Reshaping a nanobody against a DUF4332 domain-containing protein

A site made largely of loops poses an awkward chemical problem: its exposed backbone and charged side chains are already well served by water, and a binder has to repay whatever hydration it strips away. This site, on a DUF4332 domain-containing protein from Bacteroidota, mixed such loops with stretches of helix. The binder was a nanobody of 125 residues. All structures and binding changes described here were computed, and none was measured.

Target sequence, possibly a single domain of the protein: MTGKTTIQEVLLFPQMKPENVQKKDSAERYTEIGVPTEWVEPLQKLGYDMVDKLKGLNPNKLHQDLCGYNKKNKLGLANPTKEMVEQWCLDPWD

Starting nanobody: QVQLVETGGGLVQAGGSLRLSCAASGRIASRLPMAWFRQAPGTEREFVALISRRGRTNYADSVKGRFVISRDNDKNMAYLQMNSLKSEDTAIYYCGALFRFPENPDGIEDDVAYWGQGTQVTVSS

A model of the two together, with the target as the first chain:
């Protein structure tokens, strides 16, 4: 931050602030890893508002949560397959 | 889906060695951290060893220096070489696959996504 020598809106932790404001990843970040468009908002409402929060999750538990959310909220969506959810949870950095 | 099958268990005298194998199936199996756990009668299942996709390892204190975890990603295999076996190593040994390599073993069992059915190791004194 300080490398800018100026200004606080760029600084002291304004960068921290954009990362710390309740912003969520764009839908493109999710579809890039194979999340169907209709599942982006449900994932974010379930607390996965950044794609990185999916990495390393137990895909069986996430799949159960998505299917349950779909039913409870009567969304009428096609449930993702377990294989799809596995792909979302893979961590390339292991 | 990933499926895991353990082999190599059996009866061995104290001081002896065994090598356990875990055959994994499924397209993503070679990309997952793999772990061994064990459970003796009347106890909770406990962590034994963990290996990342790239070969980083972690061990329970009780087996450090005696057990070696390894893997062969081309064959979708994980291995547990158990040396200097003691009677307290008697247990059912389970292979597990995870989607992350945890920083420490606390609670790791809850993160296991896939389990094998287990193989019995009995160390006679």
């Amino acid at each position: 931050m300080t490398g800018k020598t100026t200004i606080q809106e760029v600084l002291l932790f304004p960068q921290m602030k954009p990362e710390n404001v309740q912003k969520k990843d764009s839908a493109e970040r999710y579809t890039e890893i194979g999340v169907p468009t209709e599942w982006v908002e449900p994932l974010q409402k379930l607390g996965y508002d950044m794609v990185d929060k999916l990495k390393g999750l137990n895909p069986n538990k996430l799949h159960q949560d998505l299917c349950g959310y779909n039913k409870k909220n009567k969304l009428g969506l096609a449930n993702p397959t377990k294989e799809m959810v596995e792909q979302w949870c893979l961590d390339p950095w292991d | 889906q990933v499926q895991l099958v353990e082999t190599g268990g059996g009866l061995v005298q104290a001081g002896g060695s065994l090598r356990l194998s875990c055959a994994a199936s499924g397209r993503i199996a070679s990309r997952l951290p793999m772990a061994w756990f064990r459970q003796a009668p009347g106890t909770e299942r406990e962590f034994v060893a963990l290996i990342s996709r790239r070969g980083r390892t972690n061990y329970a204190d009780s087996v450090k220096g005696r057990f070696v975890i390894s893997r062969d990603n081309d064959k979708n295999m994980a291995y547990l070489q158990m040396n200097s076996l003691k009677s307290e190593d008697t247990a059912i040994y389970y292979c597990g696959a995870l989607f992350r390599f945890p920083e420490n073993p606390d609670g790791i069992e809850d993160d296991v996504a896939y389990w094998g059915q287990g193989t019995q190791v009995t160390v006679s004194s």

Residues are numbered sequentially along each chain, with no antibody numbering scheme. A script chose the mutations, all in the binder, and each candidate was compared with its parent, the best design up to that point.

The first candidate was S52W+R54N+R100Y. In CDR2, S52 grazed target D94 and R54 grazed P92 and D94, while R100 in CDR3 rested against target G56. When these mutations went into the binder, predicted affinity fell sharply. No reliable binding pose emerged. Removing two arginines beside an acidic stretch may have hurt, as may the added aromatic bulk.

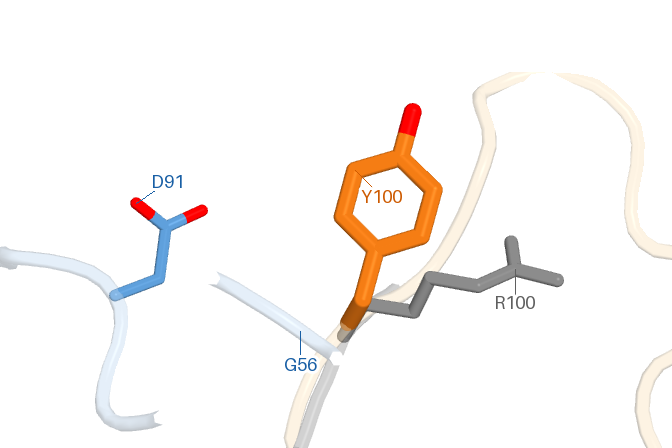
R100Y near target G56 and D91, with the old side chain in gray, the new one in orange and target residues in blue. The close-ups each come from a single predicted structure, whose polar contacts are dashed; some don't hold up in repeat predictions, and the text doesn't count them.

F99L changed a CDR3 phenylalanine that lay against target G56, P59, E86, C89 and L90. In the model, the mutant looked like a step backward. Leucine kept P59, C89 and L90 and made a backbone hydrogen bond to target D91, but no longer reached G56 or E86. Other contacts formed, while binder R53, D110 and V112 lost backbone hydrogen bonds. The broad ring probably seated the loop better than the smaller side chain could.

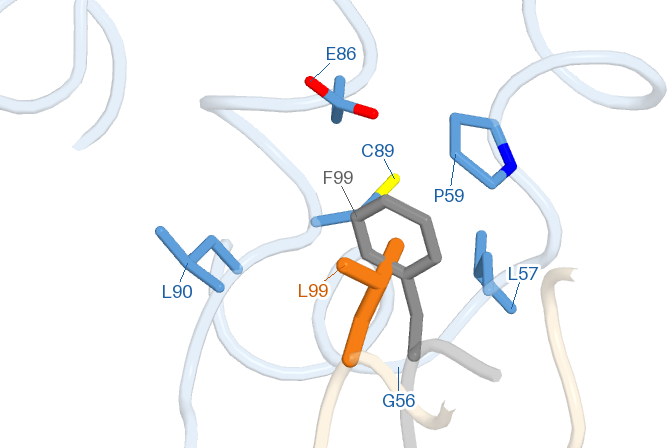
F99L among target G56, P59, E86, C89 and L90.

D111A trimmed a CDR3 aspartate that only brushed target N58. Relative to the parent, it was predicted to be detrimental to binding. Alanine made no lasting contact, and binder R53 gained a hydrogen bond to the backbone of target P92. The contacts did not explain the loss.

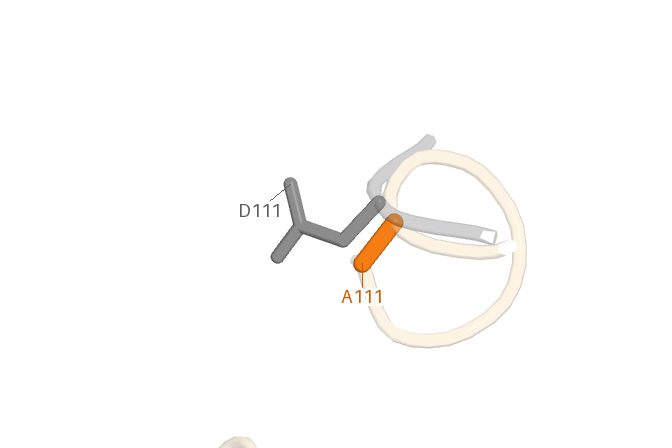
D111A, with no target residue near enough to draw.

In I28Y+D110I+V112L, the original I28 of CDR1 leaned on target E86 and L90, while D110 and V112 of CDR3 made backbone hydrogen bonds to target K61 and N58, respectively. Computationally, this candidate bound far less favorably than the parent, and it could not be placed with confidence. Tyrosine may have crowded the target helix, or the CDR3 changes may have displaced the loop's backbone.

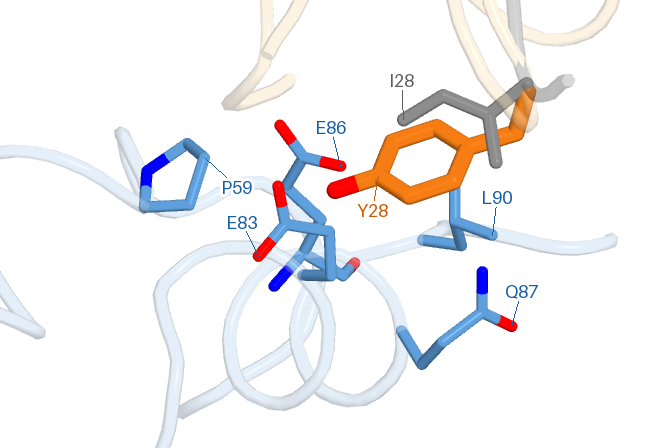
I28Y laid onto the parent's pose, near target E83, E86, Q87 and L90.

F99I+A113P altered the phenylalanine on the target's P59 and L90 patch, along with a CDR3 alanine that made a backbone hydrogen bond to target N60. Between candidate and parent, the predicted advantage went to the parent. Proline kept the N60 bond and touched P59, but isoleucine lost target E86 and L90, and binder V112 lost its bond to N58. As with leucine, incomplete coverage of the patch was a plausible cause, although proline could have contributed.

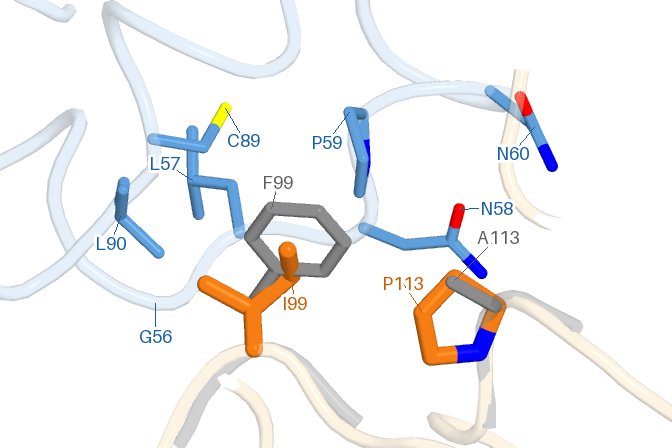
F99I+A113P beside target G56, N58, P59, N60, C89 and L90.

P33T replaced a CDR1 proline that had no persistent contact with the target. The computed call was better binding, and this candidate became the parent. Threonine made no steady contact either. Elsewhere, binder R31 settled against target L90, and binder Q1 and D110 gained backbone hydrogen bonds to E86 and N58, while R53 lost its bond to target D94. The benefit seemed indirect, perhaps because releasing proline's backbone constraint let the loops settle differently.

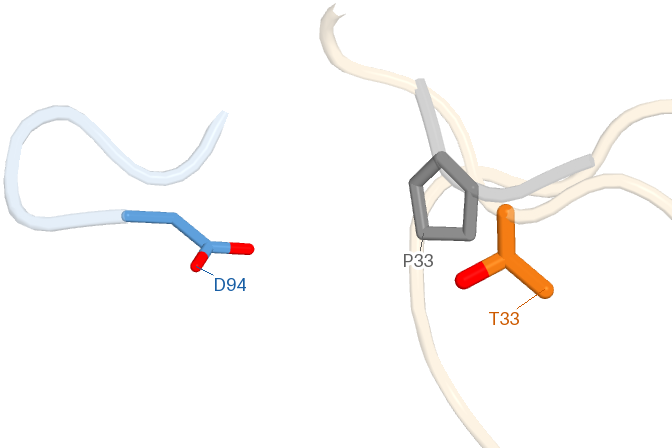
P33T near target D94.

R100D+D110Y changed the CDR3 arginine resting on target G56 and the aspartate whose backbone now bonded to target N58. With the pair in place, modelled affinity fell. D100 still touched G56, and Y110 made a backbone hydrogen bond to target K61. A negative charge at position 100 may have suited the nearby target aspartates poorly, but the two mutations were not separated.

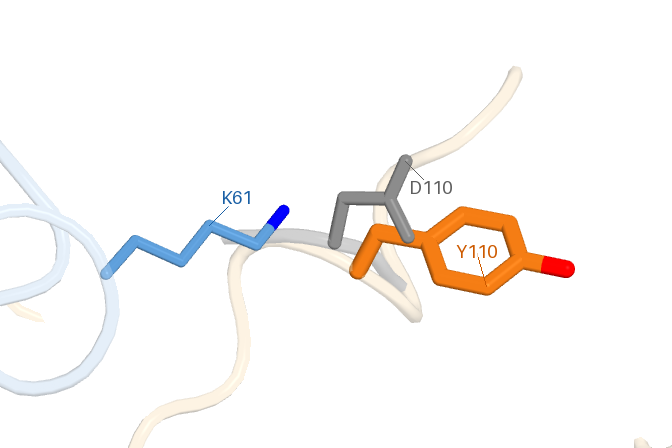
D110Y beside target K61.

R31L exchanged the CDR1 arginine lying against target L90 for leucine. The prediction looked like a wash, and the parent was retained. Leucine lay against L90 too, which suggested that this contact needed a hydrocarbon surface and had little use for the charge.

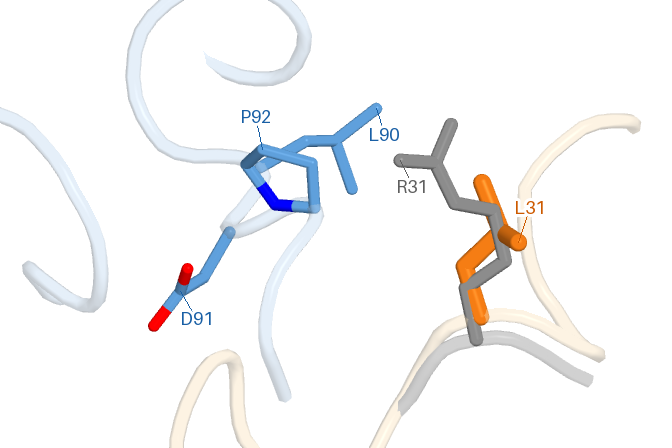
R31L near target L90, D91 and P92.

Next came R54N+A113L. In the parent, R54 formed a salt bridge with target D94, and A113 touched target P59 while bonding through its backbone to N60. The pair was predicted to be strongly detrimental, and no dependable pose was found. Asparagine could not preserve a salt bridge, and leucine may have been too large for so close a backbone approach. Either could have accounted for the result.

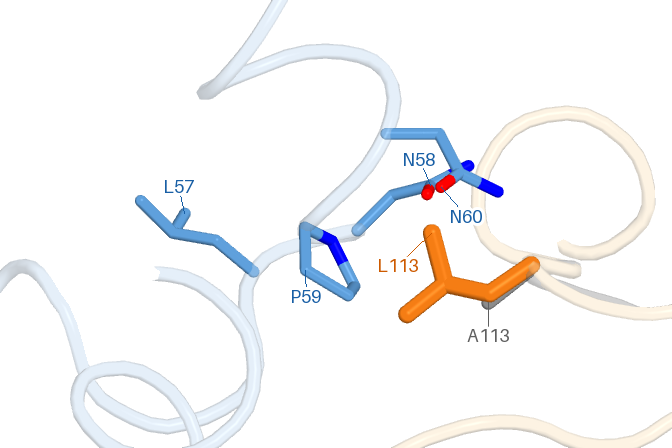
A113L laid onto the parent's pose, beside target L57, N58, P59 and N60.

R100G+D110K+Y114M changed CDR3 residues that respectively touched target G56, made a backbone hydrogen bond to N58 and hydrogen-bonded to E86. In the calculation, this binder fared much worse than the parent, and its placement was uncertain. Methionine lacked tyrosine's hydroxyl, lysine brought a like charge toward target K61, and glycine could have loosened the loop, so there were several possible causes.

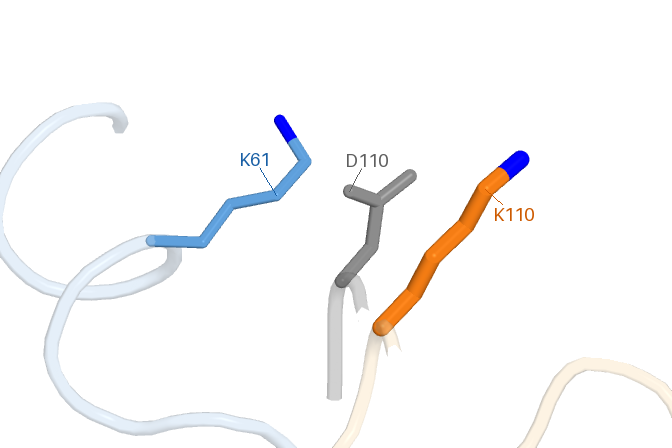
D110K beside target K61.

R31L+D111N revisited the arginine on target L90 and the aspartate at the edge of target N58. Here the predicted advantage went to the candidate, which became the parent with P33T still in place. L31 and N111 made much the same contacts as before, but binder R53 gained a hydrogen bond to the backbone of target P92, and R54 to the backbones of P92 and D94. Since R31L alone had been neutral, the gain pointed to D111N, by itself or together with leucine. Charge removal alone seemed an insufficient reason, because D111A had fared worse in the starting design. A shift in loop shape was one possibility.

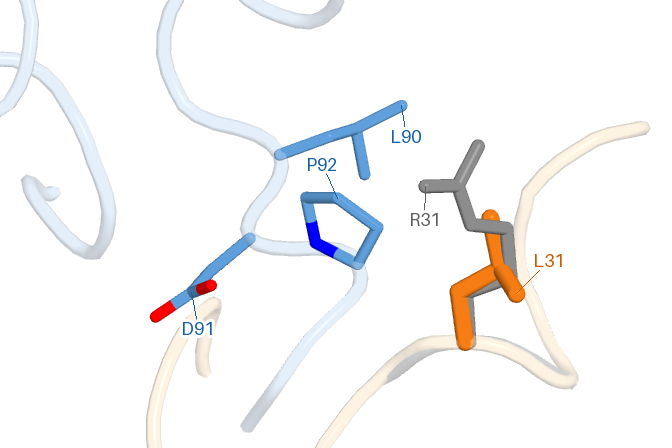
R31L with target L90, D91 and P92.

R27G+N111F replaced a CDR1 arginine that hydrogen-bonded to target Q87 and the new asparagine skirting target N58. The model's call was much worse binding. Glycine lost the Q87 bond, and phenylalanine only grazed G56 and N58. Binder R100 also lost its salt bridge to target D91 and its contacts with K55 and D94, suggesting a disturbance that spread beyond the mutated positions.

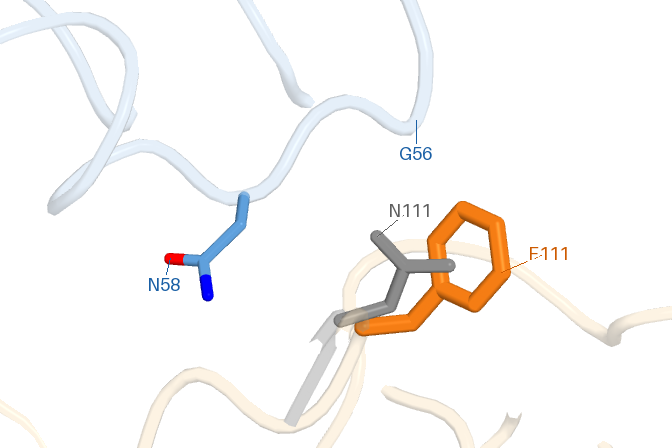
N111F near target G56 and N58.

M34L changed a CDR1 methionine with no sustained target contact. When leucine went in, predicted affinity held, and the mutation was not carried forward. Leucine also stayed off the target, consistent with a conservative swap outside the interface.

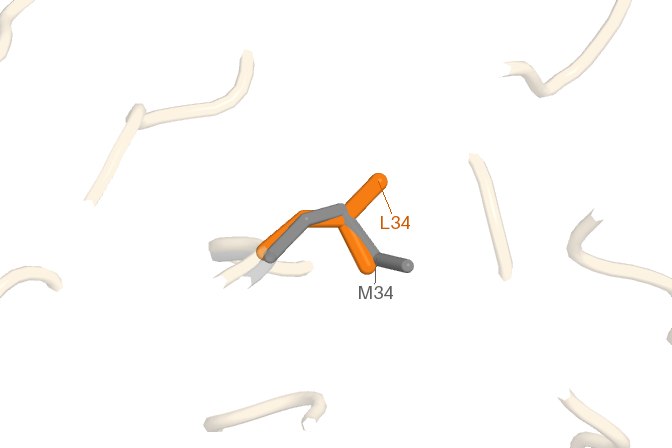
M34L, with no target residue within drawing distance.

In L31I+R53V+Y114S, the outgoing residues respectively lay on target L90, hydrogen-bonded to the P92 backbone and hydrogen-bonded to E86. As modelled, this mutant looked like a setback. I31 kept L90, and both I31 and V53 touched P92, but serine made no steady contact. Despite new salt bridges elsewhere, binder I28 left L90 and R54 lost its bonds to the target backbone. The new contacts apparently did not repay the lost hydrogen bonds.

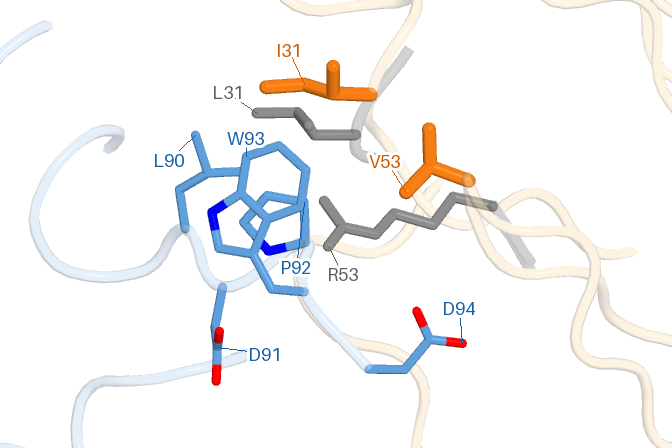
L31I+R53V along target L90, D91, P92, W93 and D94.

P102R+P105I+N111L replaced two CDR3 prolines, neither in steady contact with the target, and the asparagine brushing target N58. Relative to the parent, the combination was predicted to benefit binding, and it became the new parent. R102 hydrogen-bonded to the backbone of target G56, I105 stayed off the target, and L111 skimmed G56 and N58. Binder R100 gained a salt bridge with target D52, and R54 settled against D94. Arginine's reach toward a backbone carbonyl and a less constrained loop were both plausible contributors, but no mutation was isolated.

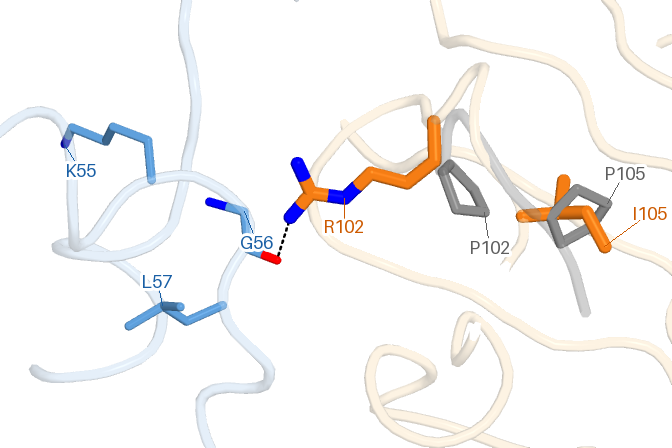
P102R+P105I near target K55, G56 and L57.

F101K changed a CDR3 phenylalanine whose backbone hydrogen-bonded to target D94. Computationally, the candidate bound far less well than the parent. Lysine touched target D91, and both it and binder R53 formed salt bridges with D94. However, binder T33 lost the hydrogen bond it had by then acquired to D94, and R53 and R54 lost theirs to the P92 backbone. The added charge, or the missing ring, probably rearranged a polar network worth more than the new salt bridges.

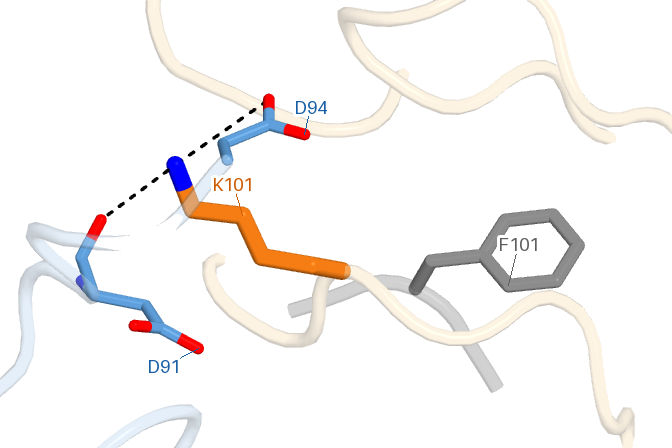
F101K beside target D91 and D94.

R100Y+R102E replaced two CDR3 arginines. R100 formed salt bridges with target D52 and D91, bonded to the K55 backbone and lay against K55 and D94, while R102 bonded to the G56 backbone. The predicted advantage went to the parent by a wide margin. Y100 made only a backbone hydrogen bond with G56, and E102 had no stable partner. Binder F101 gained contacts, but I28, T33 and R54 lost some. Neither replacement could pair with aspartates as arginine had, a likely reason for the drop.

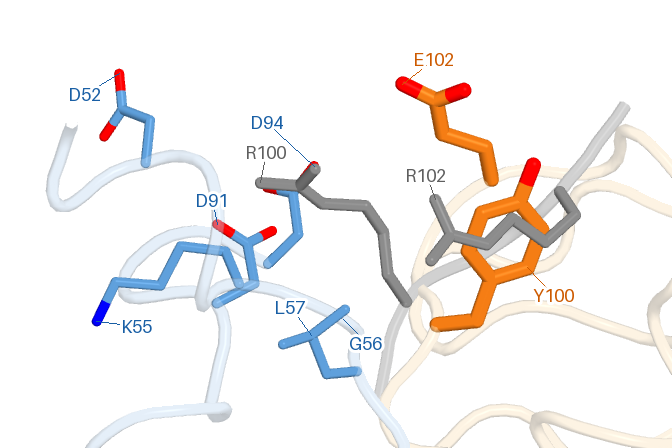
R100Y+R102E among target D52, K55, G56, D91 and D94.

F99W enlarged the ring lying against target G56, P59, E86, C89 and L90. The computed call was far worse binding, with no trustworthy pose. Tryptophan was probably too bulky. Together with the leucine and isoleucine candidates, this suggested a patch closely matched to phenylalanine's size and shape.

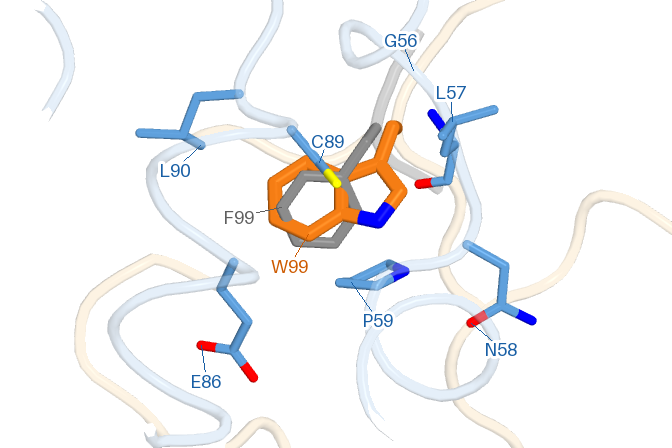
F99W among target G56, P59, E86, C89 and L90.

The best design overall carried R31L+P33T+P102R+P105I+D111L, with position 111 having passed through asparagine. It was predicted to bind far better than the starting nanobody, and its interface was modelled with confidence.

Final nanobody: QVQLVETGGGLVQAGGSLRLSCAASGRIASLLTMAWFRQAPGTEREFVALISRRGRTNYADSVKGRFVISRDNDKNMAYLQMNSLKSEDTAIYYCGALFRFRENIDGIEDLVAYWGQGTQVTVSS

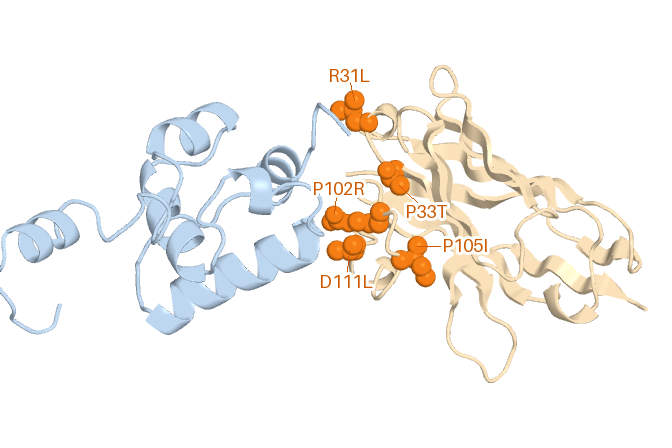
The final complex, with the target in pale blue, the binder in pale orange and side chains that differ from the start as orange spheres.

For this target, the predictions favored a fitted hydrophobic center surrounded by polar contacts. At the center was phenylalanine at binder position 99, covering the patch around target P59, C89 and L90, with I28 and L31 adding hydrocarbon against L90. Around it they favored arginine at 100 for target D52 and D91, and arginines at 53, 54 and 102 for the exposed backbone at P92, D94 and G56. The hydroxyl-bearing T33 and Y114 paired with target D94 and E86. Binder D110, V112 and a small A113 held their backbone against target N58 and N60, with D110 also forming a salt bridge to K61.

The predictions disfavored resizing F99 and putting lysine at 101. They also went against combinations that removed the contacting arginines or Y114, replaced D110, or placed acidic side chains at 100 or 102. New salt bridges were no guarantee of a predicted gain. Every accepted step included a change at a loop position with little or no target contact, and left the side chains of F99 and the arginines at 53, 54 and 100 in place.